# Tuning a minibinder against a STAS domain protein

## The starting design

The target is a STAS domain-containing protein from an Acidobacteriota bacterium, and the sequence used here may be just one domain of it. The binder is an 84-residue helical miniprotein.

Target sequence: MGQQPPVLVKNFPDCRNQGACRAFLREMEAFLFQSYRPQIIFDLSHVDHMNAAGIDLLLKCIVQIANRDGYLKLASPSAQAALVLELTQLTGVVEIFDAVEGAMESFGVYHLAESHRPEPLPQNP

Starting design: EKFFVLEYLSEEEIEEAISALADLGGLSPEEIYDLFYTFLELLEAFIEARLEEIEGSSDEERERYVRERYRKNMEIIRRFARRR

This is the structural model for those sequences.
Amino acid sequence: MGQQPPVLVKNFPDCRNQGACRAFLREMEAFLFQSYRPQIIFDLSHVDHMNAAGIDLLLKCIVQIANRDGYLKLASPSAQAALVLELTQLTGVVEIFDAVEGAMESFGVYHLAESHRPEPLPQNP
Amino acid sequence: EKFFVLEYLSEEEIEEAISALADLGGLSPEEIYDLFYTFLELLEAFIEARLEEIEGSSDEERERYVRERYRKNMEIIRRFARRR
């Protein structure tokens, strides 16, 4: 019906690559500086080895997003990543979904045609 | 890489952890090793955060915290293995 606030989907980085993790954090900081109540999904589908560095990055992001009154959801963890999230008790802190689409639907974003351009007034495709 | 938590765990406990990780299924030997490394990293980080909050921690207190967290983590791993 109306325009939904944008939901940002980001691929979570390779946790063993310190440069990628640092770049991801800087990118998130820059995005969040301009955001109000951001709605963010981290796609974990390409994270083969969730480790302590990845958890530390995730915790930093959780704090930064909370500081903007935002919401973070995780999607598509491997079995290994799901275990590590449980071991660190993060399964009680953030919502985790089997797929990105489910996480998007939880923000009230349904699968719409991506190229559909609304007129000056909001409309549902 | 050296982990101080290994000073407080027996070889049987270490072997049990590796076996429990292997029992999750679908992991290559290399992936099991990497996950065990992560298991130790997380155990160490938890203990260090805890002990930094408690002044004057003794070696006995460290051993108690290490073993308690180890057992809790093993319960979690075994629960995940049973889901299969």

Every structure and every change in binding described here comes from computer prediction, with nothing measured in the lab.

The binder meets the target mainly through its helices 3 and 4. On helix 3, Asp34 forms a salt bridge with the target's Arg16, Leu35 rests on its Gln80, Thr38 on its Asn51 and Glu41 on its Ala52. The binder's Leu42 reaches the target's Ala52, Leu87 and Thr88.

Helix 4 lies along a helical stretch of the target. The binder's Asn73 touches Leu87 there, Ile76 covers Glu86 and Leu87, and Ile77 sits against Leu83. The binder's Arg79 pairs with the charge of Glu86, while its Phe80 lies over Ala82, Leu83 and Glu86.

Each design is built on the current lead, the best so far, and is compared with it.

## Helices 3 and 4 at the interface

Carrying I77W, the binder is predicted to attach to the target less firmly. In the current lead, Ile77 on helix 4 fits against the target's Leu83, one branched nonpolar side chain on another. With tryptophan the complex has no reliable pose, so there are no new contacts to inspect. The large, rigid ring may simply need more room than this spot offers.

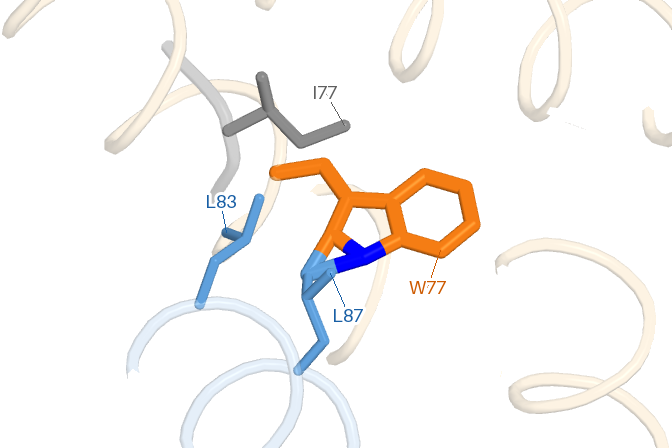
The I77W change near the target's Leu83 and Leu87, with the old side chain in gray, the new one in orange and target residues in blue. Throughout, dashed lines are the polar contacts of just the one model drawn; the text goes by what most predictions agree on, which may be fewer bonds.

D34G appears, in the prediction, detrimental to binding. Glycine removes the helix 3 carboxylate that pairs with the target's Arg16, and its flexible backbone also tends to destabilize helices. Either effect could be responsible, since this design cannot be placed on the target with confidence.

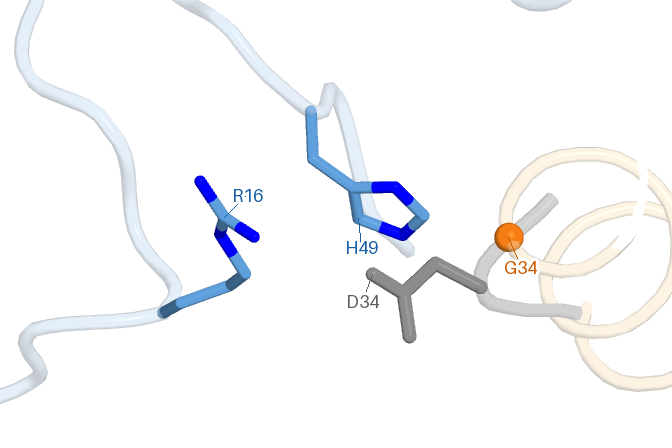
The D34G change, shown with the target's Arg16 and His49.

With I77Y and F80A, the binder is expected to bind less tightly. Both changes fall on helix 4, where the old side chains share the target's Leu83 and Phe80 also covers its Ala82 and Glu86. Tyrosine adds bulk at one position while alanine strips a ring from the other. No dependable binding pose emerges, and the two effects cannot be separated.

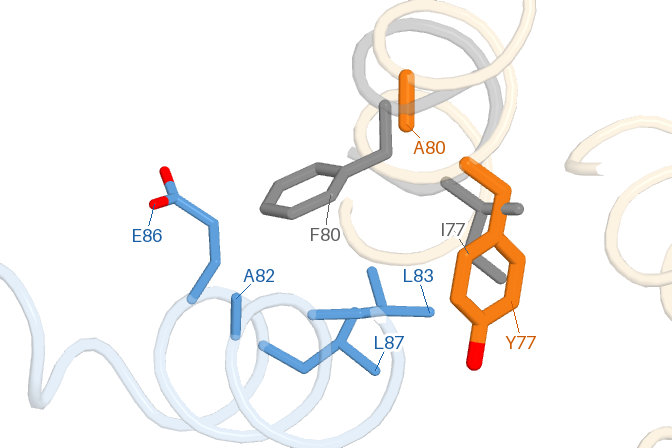
I77Y and F80A laid onto the earlier design's pose, beside the target's Ala82, Leu83, Glu86 and Leu87.

The pair I76F and F80L is expected to weaken the complex with the target. Both positions stay hydrophobic, but the aromatic ring moves from position 80 to position 76, where isoleucine had rested on the target's Glu86 and Leu87. The resulting pose is uncertain. Shape probably matters here as well as hydrophobicity, though neither change can be blamed individually.

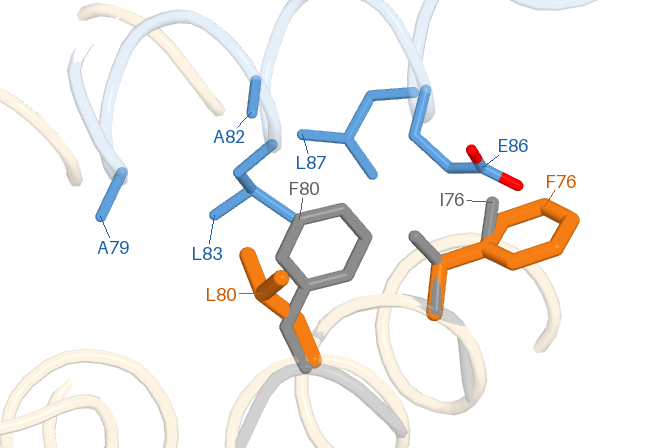
I76F and F80L superimposed on the earlier design's pose, with the target's Ala79, Ala82, Leu83, Glu86 and Leu87.

D34H together with T38H is a predicted regression from the current lead. On helix 3, a mostly neutral ring replaces the acid facing the target's Arg16, and another replaces the small threonine against its Asn51. Lost charge pairing and crowding are both plausible costs, but the modelled complex is too uncertain to show either.

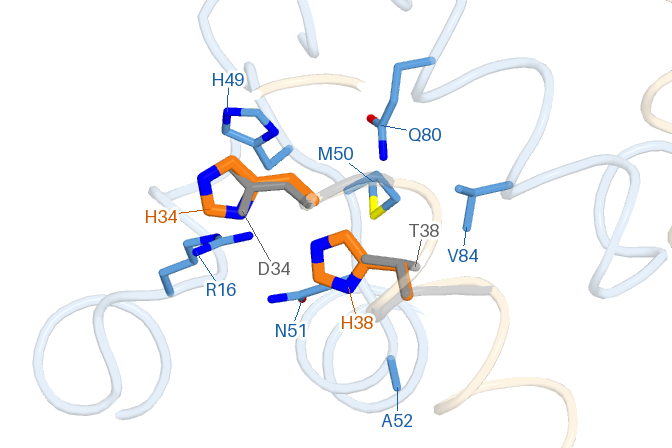
D34H and T38H overlaid on the earlier design's pose, near target residues including Arg16, His49 and Asn51.

## Around the target's Glu86 and Leu87

It would seem that F80H leaves predicted affinity for the target higher. Like phenylalanine, the histidine on helix 4 lies against the target's Ala82 and Leu83, but it turns a simple touch on Glu86 into a hydrogen bond. This position borders both nonpolar and charged surface, and a flat ring that can donate a hydrogen bond probably suits that boundary. The F80H design becomes the current lead.

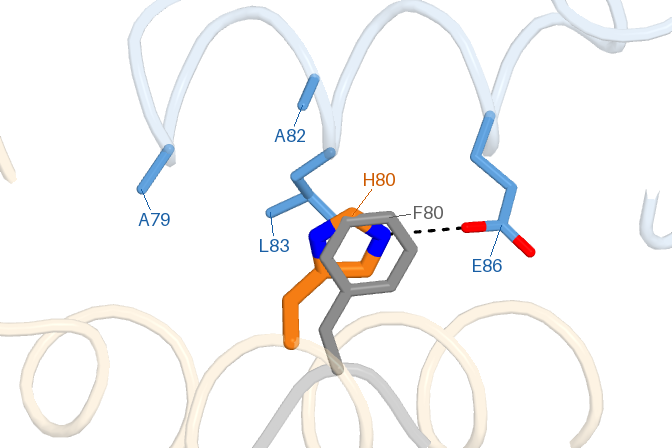
The F80H change among the target's Ala79, Ala82, Leu83 and Glu86.

Carrying F39Y, the binder should attach with about equal firmness, according to the prediction. Phe39 on helix 3 has no consistent contact with the target, and tyrosine only grazes the target's Leu87. The binder's Leu42 also recovers a contact with the target's Ala52. The added hydroxyl seems to find no useful partner, and the lead keeps Phe39.

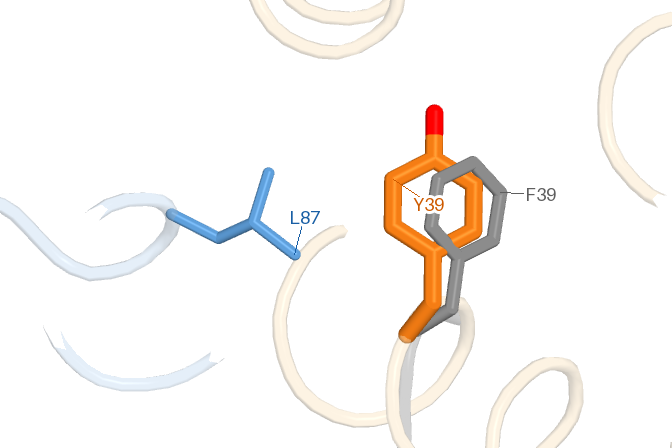
The F39Y change next to the target's Leu87.

## Facing the target's Asn51, Leu83 and Ala52

T38N appears detrimental to modelled binding. In the current lead, Thr38 rests against Asn51 in a loop of the target. Asparagine is also polar, but it lacks threonine's methyl group and carries its polar atoms farther from the backbone. That may spoil a close fit, although no trustworthy pose is available to confirm it.

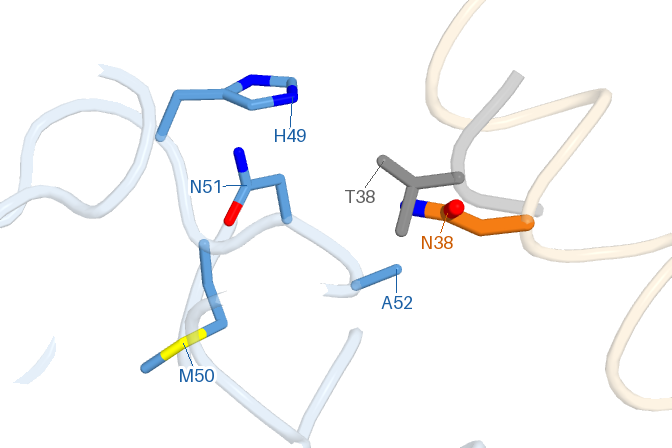
The T38N change beside the target's His49, Met50, Asn51 and Ala52.

With L24D, the binder is expected to bind less tightly. Leu24 belongs to helix 2 and, in the current lead, joins helix 4 in covering the target's Leu83. The aspartate design has no well-defined position on the target. A likely reason is that a charged group pays heavily for giving up water next to a nonpolar side chain.

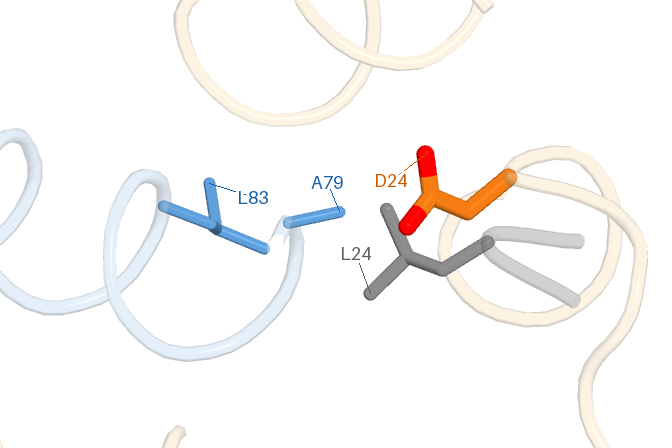
The L24D change, drawn with the target's Ala79 and Leu83.

A45M is expected to strengthen the complex with the target greatly. Ala45 on helix 3 makes no lasting contact, whereas the longer methionine reaches the target's Ala52. Elsewhere on that helix, Leu42 gains contacts with the target's Ala52 and Val84, and Thr38 forms a hydrogen bond to its His49. The flexible nonpolar side chain appears to fill unused space and help seat the whole helix. This design, carrying F80H and A45M, is now the current lead.

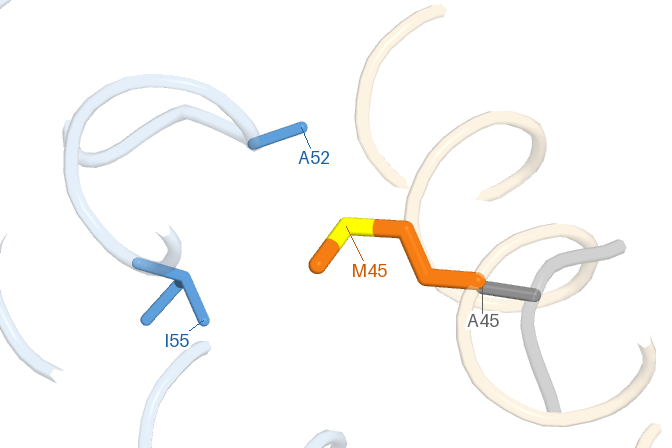
The A45M change facing the target's Ala52 and Ile55.

## Along helix 3 and across to position 77

L35M together with F46E is a predicted improvement on the current lead. Met35 lies against the target's His49 and Gln80, just as Leu35 does in the lead, and Glu46 only brushes the target's Gln89, as Phe46 does. The contacts therefore do not explain the gain. Methionine may fit more easily, or glutamate may suit the rim of the interface better than an oily ring, but neither is tested alone. Both changes are carried into the new lead.

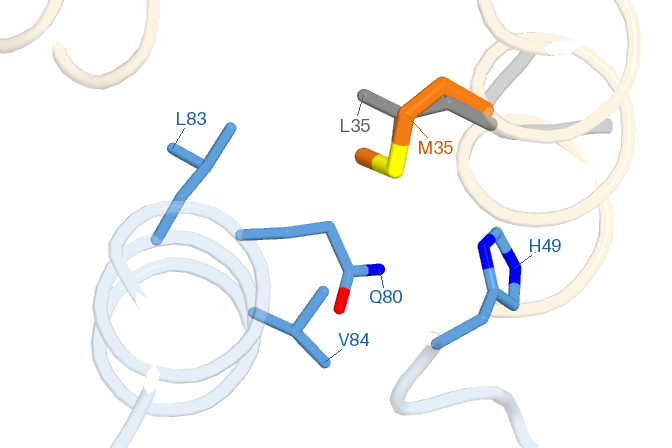
The L35M change with the target's His49, Gln80, Leu83 and Val84.

It would seem that T38N combined with I77M leaves predicted affinity far lower. The pair alters both main helices, replacing the threonine that now hydrogen-bonds to the target's His49 and the isoleucine that meets its Leu83. No convincing pose remains. Because T38N is already unfavorable by itself in an earlier lead, this design says little about methionine at position 77.

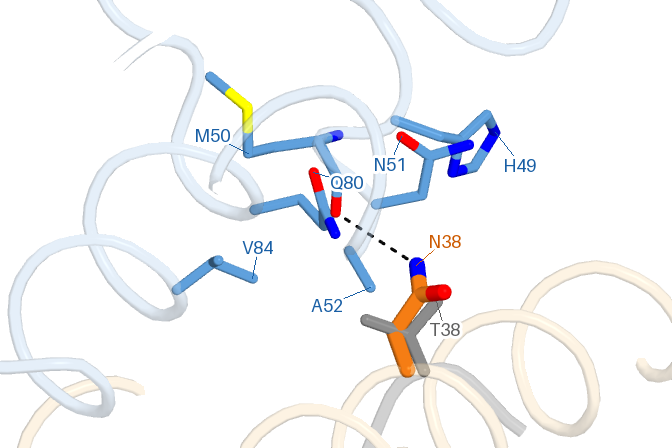
The T38N change amid the target's His49, Met50, Asn51, Ala52, Gln80 and Val84.

Carrying Y37D and T38N, the binder is predicted to attach much less firmly. Position 37 on helix 3 has no stable target contact as either tyrosine or aspartate. Asn38 gives up the hydrogen bond to the target's His49, bonding instead to the backbone of its Met50 and touching its Asn51. Meanwhile the binder's Leu42 loses the target's Leu87. The new polar contact may come at the cost of nonpolar packing, although Asp37 could also contribute.

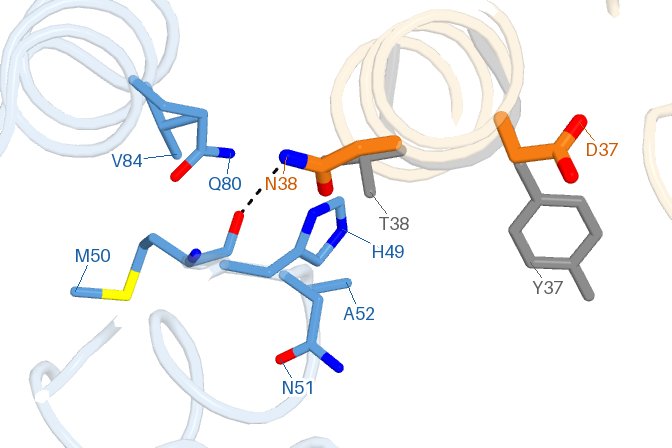
Y37D and T38N, shown with target residues including His49, Met50 and Asn51.

T38N alone, made on the current lead, appears strongly detrimental to computed binding. Asparagine again trades the hydrogen bond to the target's His49 for one to the backbone of its Met50. The binder's Leu42 comes off the target's Leu87, and its Ile77 comes off Leu83. This change is thus enough for a large predicted loss without help from Y37D or I77M. Hydrogen bonds are not interchangeable, and this one seems to shift the binder away from its hydrophobic footing.

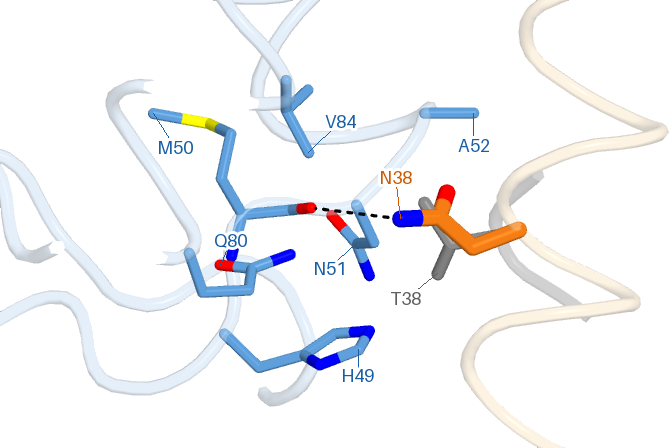
The single T38N change near the target's His49, Met50, Asn51 and Ala52.

With I77A, the binder is expected to bind far less tightly. Alanine still touches the target's Leu83, so the contact partner alone does not account for the drop. A lone methyl group probably buries much less surface than isoleucine does. Since tryptophan also fares worse here, the position seems to call for a nonpolar side chain of intermediate size.

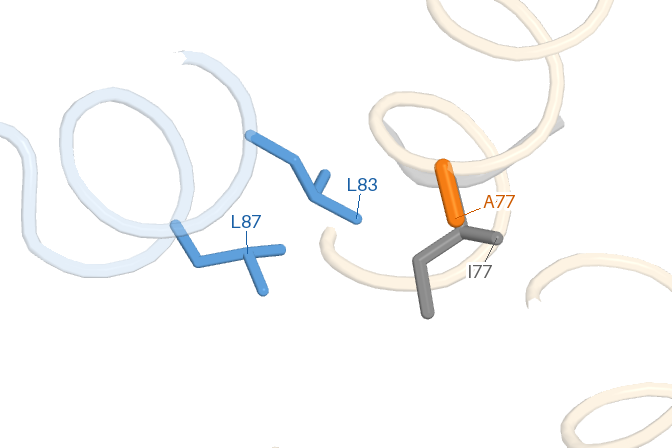
The I77A change opposite the target's Leu83 and Leu87.

## Helix 4 away from the target

E75P is expected to weaken the complex considerably. Neither glutamate nor proline at this position makes regular contact with the target. However, proline lacks the backbone hydrogen a helix needs, and it probably distorts helix 4. Consistent with this, the binder's Ile77 loses the target's Leu83 and its Leu42 loses Leu87. The binder's His80 picks up a contact with the target's Ala82, which evidently does not compensate.

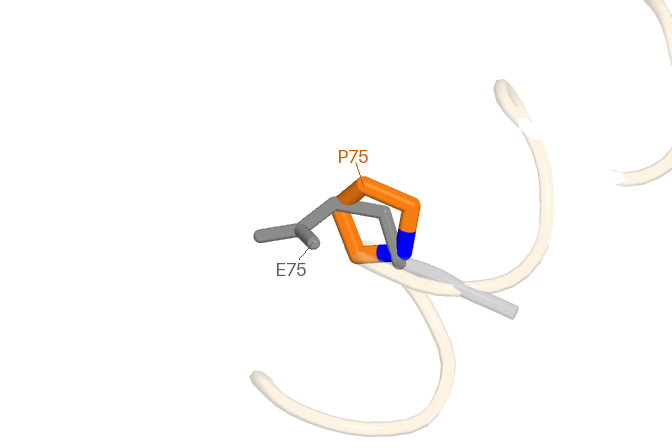
The E75P change, with no target residue close enough to be drawn.

Y70L is predicted to be a large regression from the current lead. Position 70 also stays clear of the target before and after the change, yet the interface rearranges. The binder's Leu42 gains the target's Ile55 but loses its Leu87, Glu46 forms a hydrogen bond to the target's Gln89, and His80 touches its Ala82. Tyr70 may help hold the binder's helices in position, though the contacts do not establish this. As this design shows, added contacts need not mean better predicted binding.

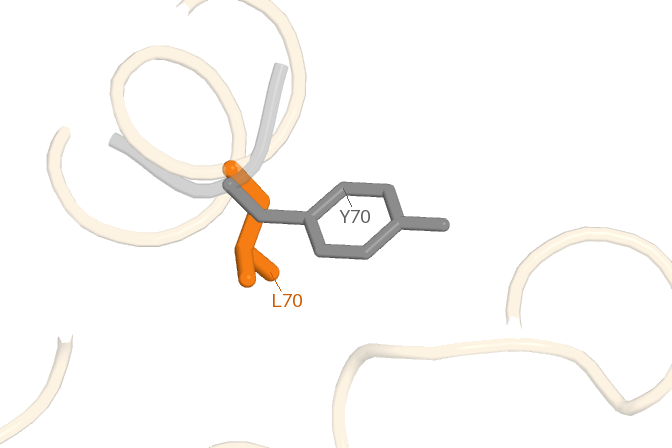
The Y70L change, which has no target residue near enough to show.

## The resulting binder

The best design overall carries L35M, A45M, F46E and F80H. It is predicted to bind far better than the starting design, and its interface is modelled with confidence.

Final design: EKFFVLEYLSEEEIEEAISALADLGGLSPEEIYDMFYTFLELLEMEIEARLEEIEGSSDEERERYVRERYRKNMEIIRRHARRR

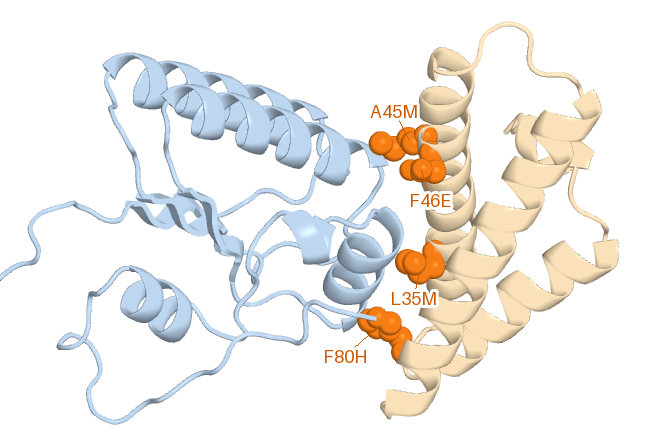
The whole final complex, with the target in pale blue, the binder in pale orange and the side chains that differ from the start as orange spheres.

## What this target wants from a binder

The predictions favor close nonpolar packing on the target's Ala52, Ile55, Leu83, Val84 and Leu87. From helix 3, the binder's Leu42 spans Ala52, Val84, Leu87 and Thr88, while a long, flexible Met45 covers Ala52 and Ile55, with Glu41 also resting on Ala52. From helix 4, Asn73 and Ile76 meet Leu87, and the medium-sized Ile77 meets Leu83. The target's Leu87 deserves particular attention, because Leu42 loses it in several designs with much weaker predicted binding.

Around that patch, the predictions favor precisely placed polar groups. The binder's Thr38 hydrogen-bonds to the target's His49, and the target's Glu86 takes both a salt bridge from Arg79 and a hydrogen bond from His80. The binder's Met35 and Glu46 are favored as a pair, with their separate contributions unknown.

The predictions argue against asparagine at binder position 38, a very large or very small side chain at 77, aspartate at 24 and glycine at 34. They also disfavor proline at 75 and leucine in place of Tyr70, so residues that make no steady contact with the target still need care.